# Nanobody design against a Bacillota N-acetyltransferase domain-containing protein

Target sequence, possibly one domain of the protein: MQISNKDILIRRATQHDATLLTTWWNDGKIMAHAGFPHGIHTSVEEVIQQLITDNKKRLIIEYQHQPIGEMCYFSHSSHCVEIGIKICVLNLQNHGLGKQALKLLISYLFSKGYKRIILSTDLSNKRAQHVYETLGFQIYDIQHDYWQDPQGQMHSAIFYELFPSTFISTKKL

Starting nanobody (VHH): EVQLVESGGGLVQTGDSLRLSCAASGSTILGFNPAWFRQAPGKQRELVARVASFFMDIYADFAKVRFTISRDTAKQTVYLQMSSLRPEDTAVYYCAVARLGQEYWGQGTQVTVSS

Here is the predicted structure of the unmutated complex.
């Protein structure tokens, strides 16, 4: 699939993206919000295998024809889908590109007949929480001390859900 | 409370594939971090694979490339697909999930790989 607006294109990740994804996943600054402040120490071969065997639909976000981040979605049922997003080019964060990419993917998934979109983020990630809430996501669970990162730090997670009736798809893209 | 029951273990030959299943009941696994662990006789229990975040699965070095963790939310089931099995993979395999600082464990399923 390939979806776009004026500025953003979202496409399926392929094995041709494996070197780029390896670079991003090994970068601690990029991966810090995921609990890996030193990266995950993976290889291109391991990333290729994950792309082949993964049951998630992995996507690349492009801005001005350059990959800037990734998204995923995973179908839990014919009605419920989980999504994730990460803007990996750090100087492009906080410029509204993530919100634009989310609106595109959300609109696509609802057009495919999904009735519920879910996601989660770290409870400390207030910026992501704000973005999701401006799109109409509503909290359905909070899990304190949800998981422990490799440094021994406990992380809490906040879980959001969105329905077609609550999706705020304003033109303020 | 979440209850976990592993299945799919057994006696197999070197080079075989095997899929382990972990059925969850008592709650949905949608908000949990599922994992597989194993324990060989006389050894410490060790991580095999974990769903660490939506973007990332973590594998032990011995499991990279050969093993895949996955889930089927409709069936409330977590899977471990194992391929190219070796005698050193012989162990009891445990399913685990974590929520609210608590870990839930299954009773384990035996995998025996003969040469």
């Amino acid at each position: 699939m390939q979806i776009s607006n004026k500025d953003i294109l979202i496409r399926r990740a392929t094995q041709h993206d494996a070197t780029l994804l390896t670079t991003w996943w090994n970068d601690g600054k990029i991966m810090a919000h995921a609990g890996f402040p030193h990266g995950i120490h993976t290889s291109v071969e391991e990333v290729i295998q994950q792309l082949i065997t993964d049951n998630k639909k992995r996507l690349i976000i492009e801005y001005q024809h350059q990959p800037i981040g990734e998204m995923c979605y995973f179908s839990h049922s014919s009605h419920c889908v989980e999504i994730g997003i990460k803007i990996c080019v750090l100087n492009l964060q906080n410029h509204g590109l993530g919100k634009q990419a989310l609106k595109l993917l959300i609109s696509y998934l609802f057009s495919k007949g999904y009735k519920r979109i879910i996601l989660s983020t770290d409870l400390s990630n207030k910026r992501a929480q704000h973005v999701y809430e401006t799109l109409g996501f509503q909290i359905y669970d909070i899990q304190h001390d949800y998981w422990q990162d490799p440094q021994g730090q406990m992380h809490s997670a906040i879980f959001y859900e969105l329905f077609p009736s609550t999706f705020i798809s304003t033109k303020k893209l | 409370e979440v209850q976990l029951v592993e299945s799919g273990g057994g006696l197999v030959q070197t080079g075989d594939s095997l899929r382990l299943s972990c059925a969850a009941s008592g709650s949905t696994i949608l908000g949990f971090n599922p994992a597989w662990f194993r324990q060989a006789p006389g050894k410490q229990r060790e991580l095999v694979a974990r769903v660490a975040s939506f973007f990332m699965d973590i594998y032990a070095d011995f499991a990279k490339v050969r093993f895949t963790i996955s889930r089927d939310t409709a069936k409330q089931t977590v899977y471990l697909q194992m391929s190219s099995l070796r005698p050193e993979d012989t162990a009891v395999y445990y399913c685990a999930v974590a929520r609210l600082g608590q870990e839930y464990w299954g009773q384990g399923t035996q995998v025996t790989v003969s040469s």

Numbering runs sequentially along each chain, not by an antibody scheme. At the start, the nanobody's CDR2 lies against target strand residues E70–F74 and E82–I85, and also reaches target W25, F36, K56 and R58. CDR1 meets target H76 and Y146, CDR3 meets target D145, and the framework forms salt bridges with target E46 and E82.

Every structure and binding outcome here is computed, with nothing measured. Each mutant is built on, and compared with, the working design, meaning the best design so far.

## CDR2 and its neighbours

Mutant 1, F55→L with A98→P, is predicted to strengthen binding. L55 keeps the backbone hydrogen bond to target R58 and the contacts with target E70, M71, C72, G84 and I85, and adds target K86. In CDR3, P98 rests against target Y146, which alanine only grazes. Leucine may fit the strands more easily, and proline rings often pair well with aromatics, but the two effects cannot be separated. Both changes carry forward.

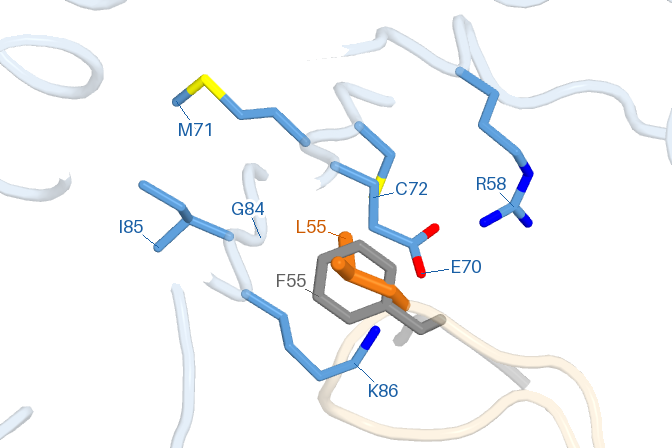
F55→L, with the old side chain gray, the new one orange, and target R58, E70, M71, C72, G84, I85 and K86 blue. Only one of the repeated predictions is pictured each time, with dashes for its possible hydrogen bonds; the text follows the consensus of the predictions, so the two can differ.

Mutant 2 combines N33→S with F54→A and is expected to enhance affinity. S33 stays against target Y146, though without asparagine's hydrogen bond. F54 touches target A34 in the working design, whereas A54 contacts target E82 and makes a backbone hydrogen bond to target K56. The smaller side chain may let the loop settle closer. This becomes the working design.

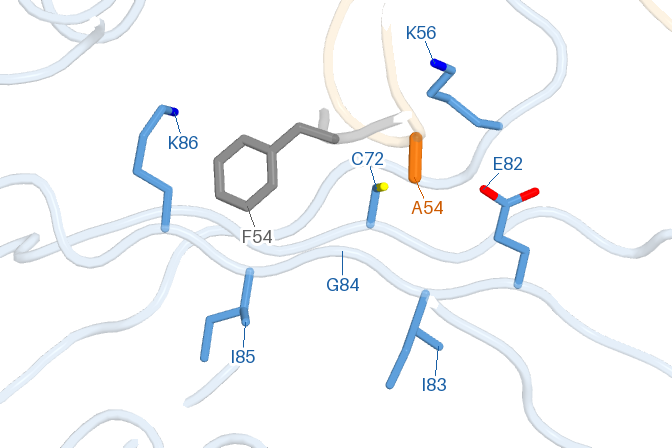
F54→A beside target K56, C72 and E82–K86.

With S33→L and L55→W, in mutant 3, the modelled interaction gets much weaker. L33 still touches target Y146, and W55 retains leucine's partners while also reaching target K86, so the contacts do not explain the drop. Extra bulk at either position is a possible cause. Neither change is kept.

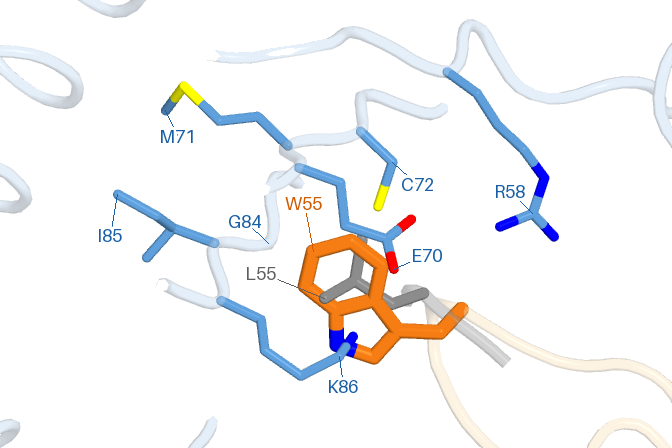
L55→W among target R58, E70–C72 and G84–K86.

Mutant 4, carrying F32→I and I58→T, underperforms in silico. I32 loses phenylalanine's contact with target Q143 and finds no steady replacement. T58 still meets target F36 but no longer target W147, suggesting that a short, polar side chain spans these aromatics poorly. The working design stands.

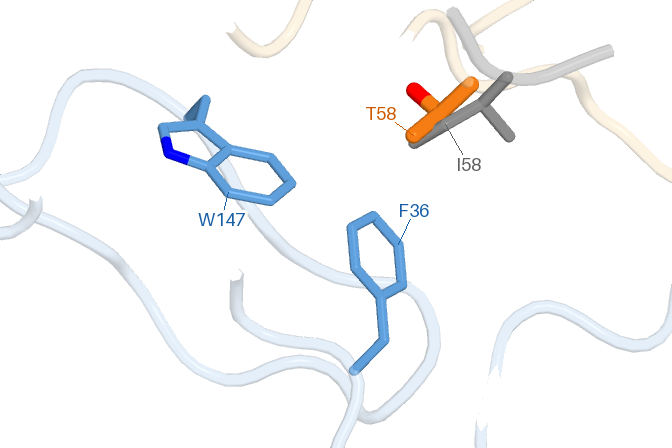
I58→T with target F36 and W147.

Mutant 5 introduces A52→K and A54→N and is predicted to bind worse. K52 turns alanine's glancing contacts into a hydrogen bond to the backbone of target A34 and firmer contact with target W147. N54 keeps the backbone bond to target K56 but loses target E82. Contacts from L30 to target H76 and from K64 to target E46 also disappear, so the larger side chains may shift the whole nanobody. Both alanines stay.

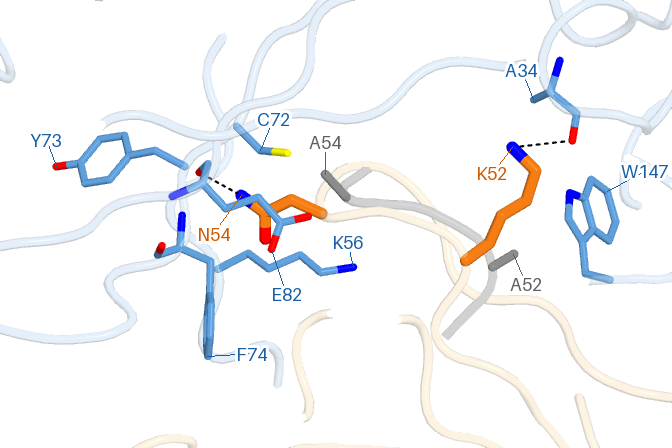
A54→N and A52→K near target A34, K56, F74, E82 and W147.

The changes in mutant 6, F32→V and S53→I, are expected to reduce affinity greatly. Position 32 trades target Q143 for target F159. Where S53 only brushes target K56, I53 contacts target S120, T121 and Y146, and neighbouring A54 loses both its bond to target K56 and its contact with target E82. Isoleucine may draw CDR2 out of place. The pair is dropped.

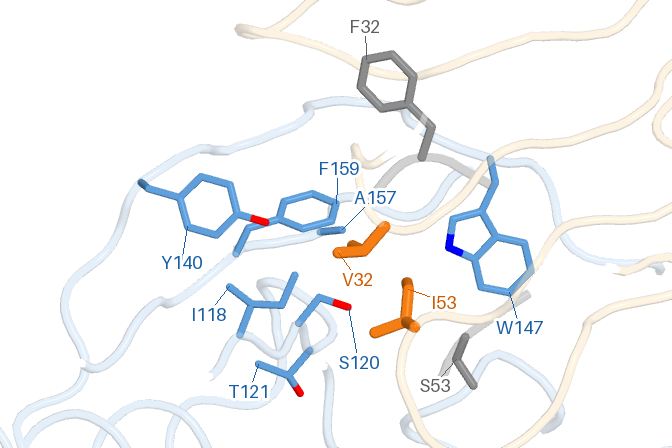
S53→I and F32→V with target I118, S120, T121, Y140, W147 and F159.

For mutant 7, F32→E with L55→V, the prediction is weaker binding. E32 gives up target Q143 and has no stable partner. V55 holds the backbone bond to target R58 and still touches target C72 and G84, but loses target E70, M71 and I85. Valine appears too short to cover this surface. Neither change carries forward.

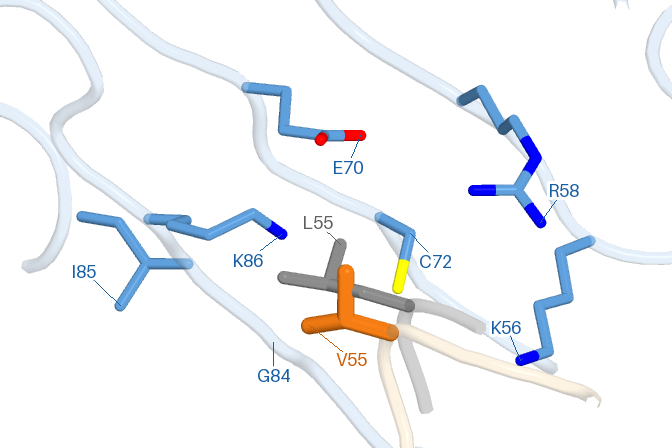
L55→V beside target R58, E70, C72, G84 and I85.

## CDR1 and the strand around target Y140

Mutant 8 pairs G31→R with I58→K and is predicted to weaken binding. Glycine scarcely reaches target F159, while R31 lies along target I118 and Y140 but brings its positive charge near target R116. K58, like threonine before it, keeps target F36 and loses target W147. Repulsion, lost hydrophobic contact or both could be responsible. The working design is unchanged.

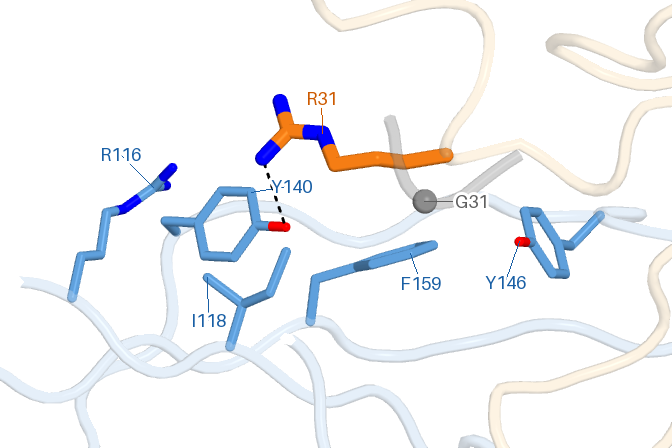
G31→R near target R116, I118, Y140, Y146 and F159.

Mutant 9, L30→I with G31→K, outperforms the working design in silico. I30 preserves the contact with target H76. K31 lies against target Y140 and F159 and forms a salt bridge with target D141. Lysine is positive like arginine, but here its charge finds an acidic partner, which plausibly helps. Framework V65 also gains contact with target E45. Both changes are adopted.

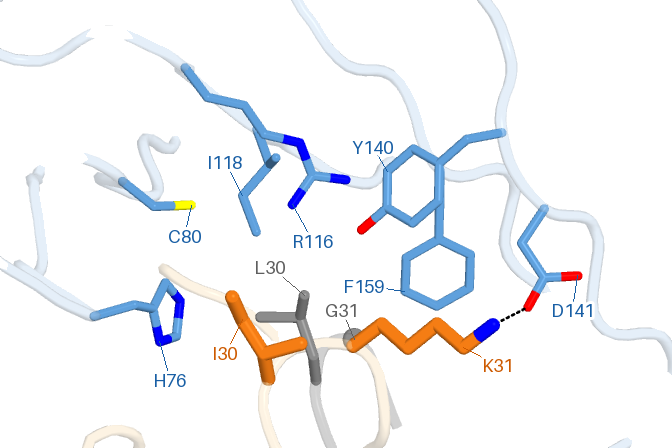
G31→K and L30→I with target H76, R116, Y140, D141 and F159.

## Around target Y146 and W147

In mutant 10, S33→L and P98→R are expected to reduce affinity. S33 now hydrogen-bonds to target Y146 in the working design, and L33 replaces that bond with nonpolar contact to target Y146 and W147. R98 bonds to the backbone of target Y146 but gives up proline's contact with both aromatics. R50 and A52 also lose target W147, and a new salt bridge from R99 to target D141 apparently does not compensate. S33 and P98 remain.

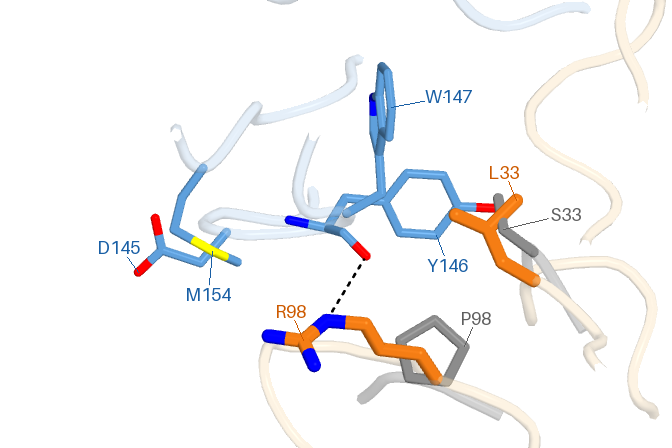
P98→R and S33→L beside target D145, Y146, W147 and M154.

Mutant 11 has F32→Y and S33→L, and its modelled interaction is weaker. F32 has no steady partner in the working design, whereas Y32 touches target Y146. L33 meets target Y146 and W147, and both new residues make backbone hydrogen bonds to that tyrosine. Serine's side-chain bond is gone, however, and R50 and A52 again lose target W147, which may outweigh the gains. Neither change is retained.

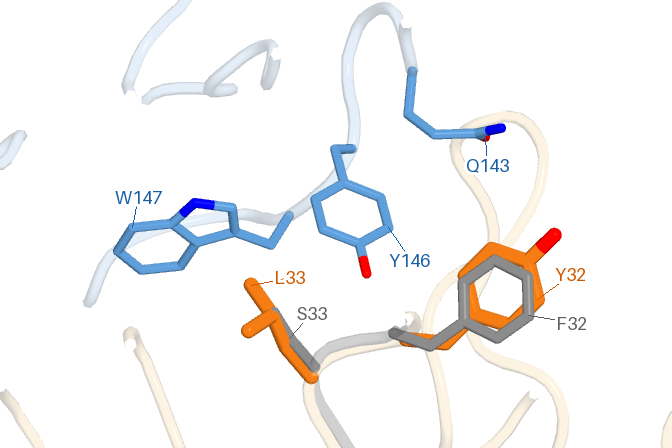
S33→L and F32→Y near target Q143, Y146 and W147.

Mutant 12, S33→L with G101→N, is predicted to bind worse. L33 touches target Y146 without a hydrogen bond, while position 101 only shifts its faint contact from target D145 and Y146 to target H144. A52 loses target W147 and M56 loses target F36. Leucine at 33 has now underperformed in silico alongside four different changes, making it the likely common cause. The working design stays.

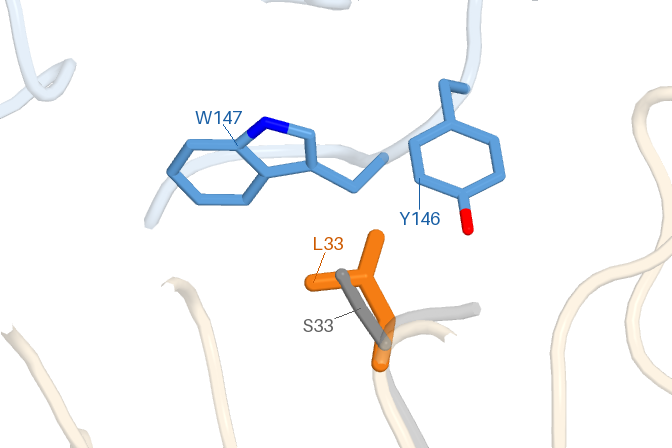
S33→L with target Y146 and W147.

Combining S33→G and L100→I in mutant 13 is predicted to weaken binding sharply. G33 bonds to target Y146 through the backbone in place of serine's side chain, and I100, like leucine, only skims target Q143. R50 loses target W147. Glycine may loosen CDR1, though the contacts hardly account for so large a drop. Both changes are discarded.

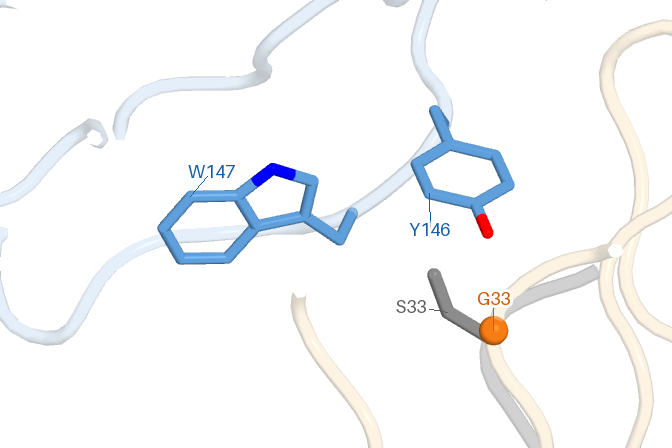
S33→G with target Y146 and W147.

Mutant 14, S33→V with L100→H, leaves predicted affinity about the same. V33 exchanges the hydrogen bond for contact with target Y146 and W147, and H100 stays at the fringe near target Q143. Surrounding contacts survive, so compact valine may be a roughly even trade for serine. The working design is retained.

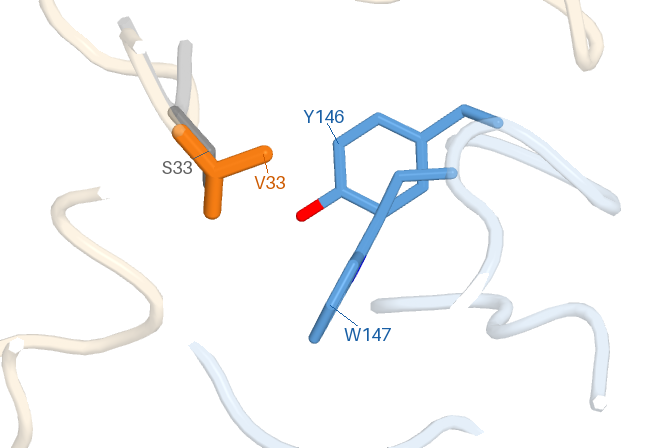
S33→V with target Y146 and W147.

Mutant 15, R50→K with Y59→E, heavily underperforms in silico. In the working design, R50 lies against target W147 and Y59 only just reaches target Q50. The mutant cannot be placed on the target with confidence, so its contacts are unknown. Either original residue might help support CDR2, and both stay.

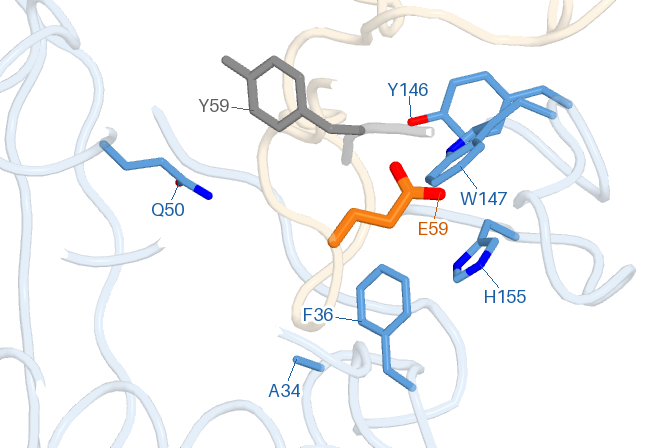
Y59→E, overlaid on the working design's placement, with target A34, F36, Q50, Y146, W147 and H155.

## The resulting interface

The best design is mutant 9, which carries L30→I, G31→K, N33→S, F54→A, F55→L and A98→P. It is predicted to bind far better than the starting nanobody, with moderate confidence in the modelled interface.

Final sequence: EVQLVESGGGLVQTGDSLRLSCAASGSTIIKFSPAWFRQAPGKQRELVARVASALMDIYADFAKVRFTISRDTAKQTVYLQMSSLRPEDTAVYYCAVPRLGQEYWGQGTQVTVSS

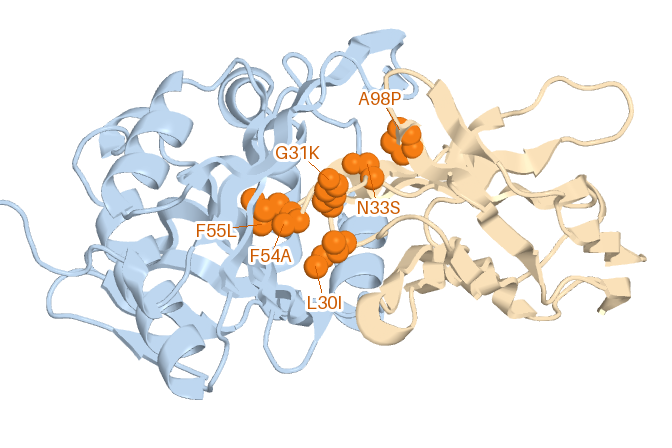
The whole final complex, with the target pale blue, the nanobody pale orange and side chains that differ from the start as orange spheres.

## What this target wants

Every change comes in a pair, so preferences at single positions are inferences. In CDR2, the predictions favor small residues at 52–54, a medium hydrophobic side chain such as leucine at 55 against the target strands, and isoleucine at 58 spanning target F36 and W147. This arrangement preserves the backbone hydrogen bonds to target K56 and R58.

They also favor lysine at 31 reaching target D141, and compact serine or valine at 33 with proline at 98 against target Y146 and W147. The unchanged R50, M56 and D57 supply further contacts, as does the framework at target E46, H76 and E82.

Predicted binding is weaker in mutants with tryptophan or valine at 55, threonine or lysine at 58, leucine or glycine at 33, arginine at 31 or 98, or the larger residues tried at 52–54. The same holds for every mutant that replaces F32, and for changing R50 and Y59 together. Overall, the predictions favor new contacts that leave the existing ones around target K56 and W147 intact.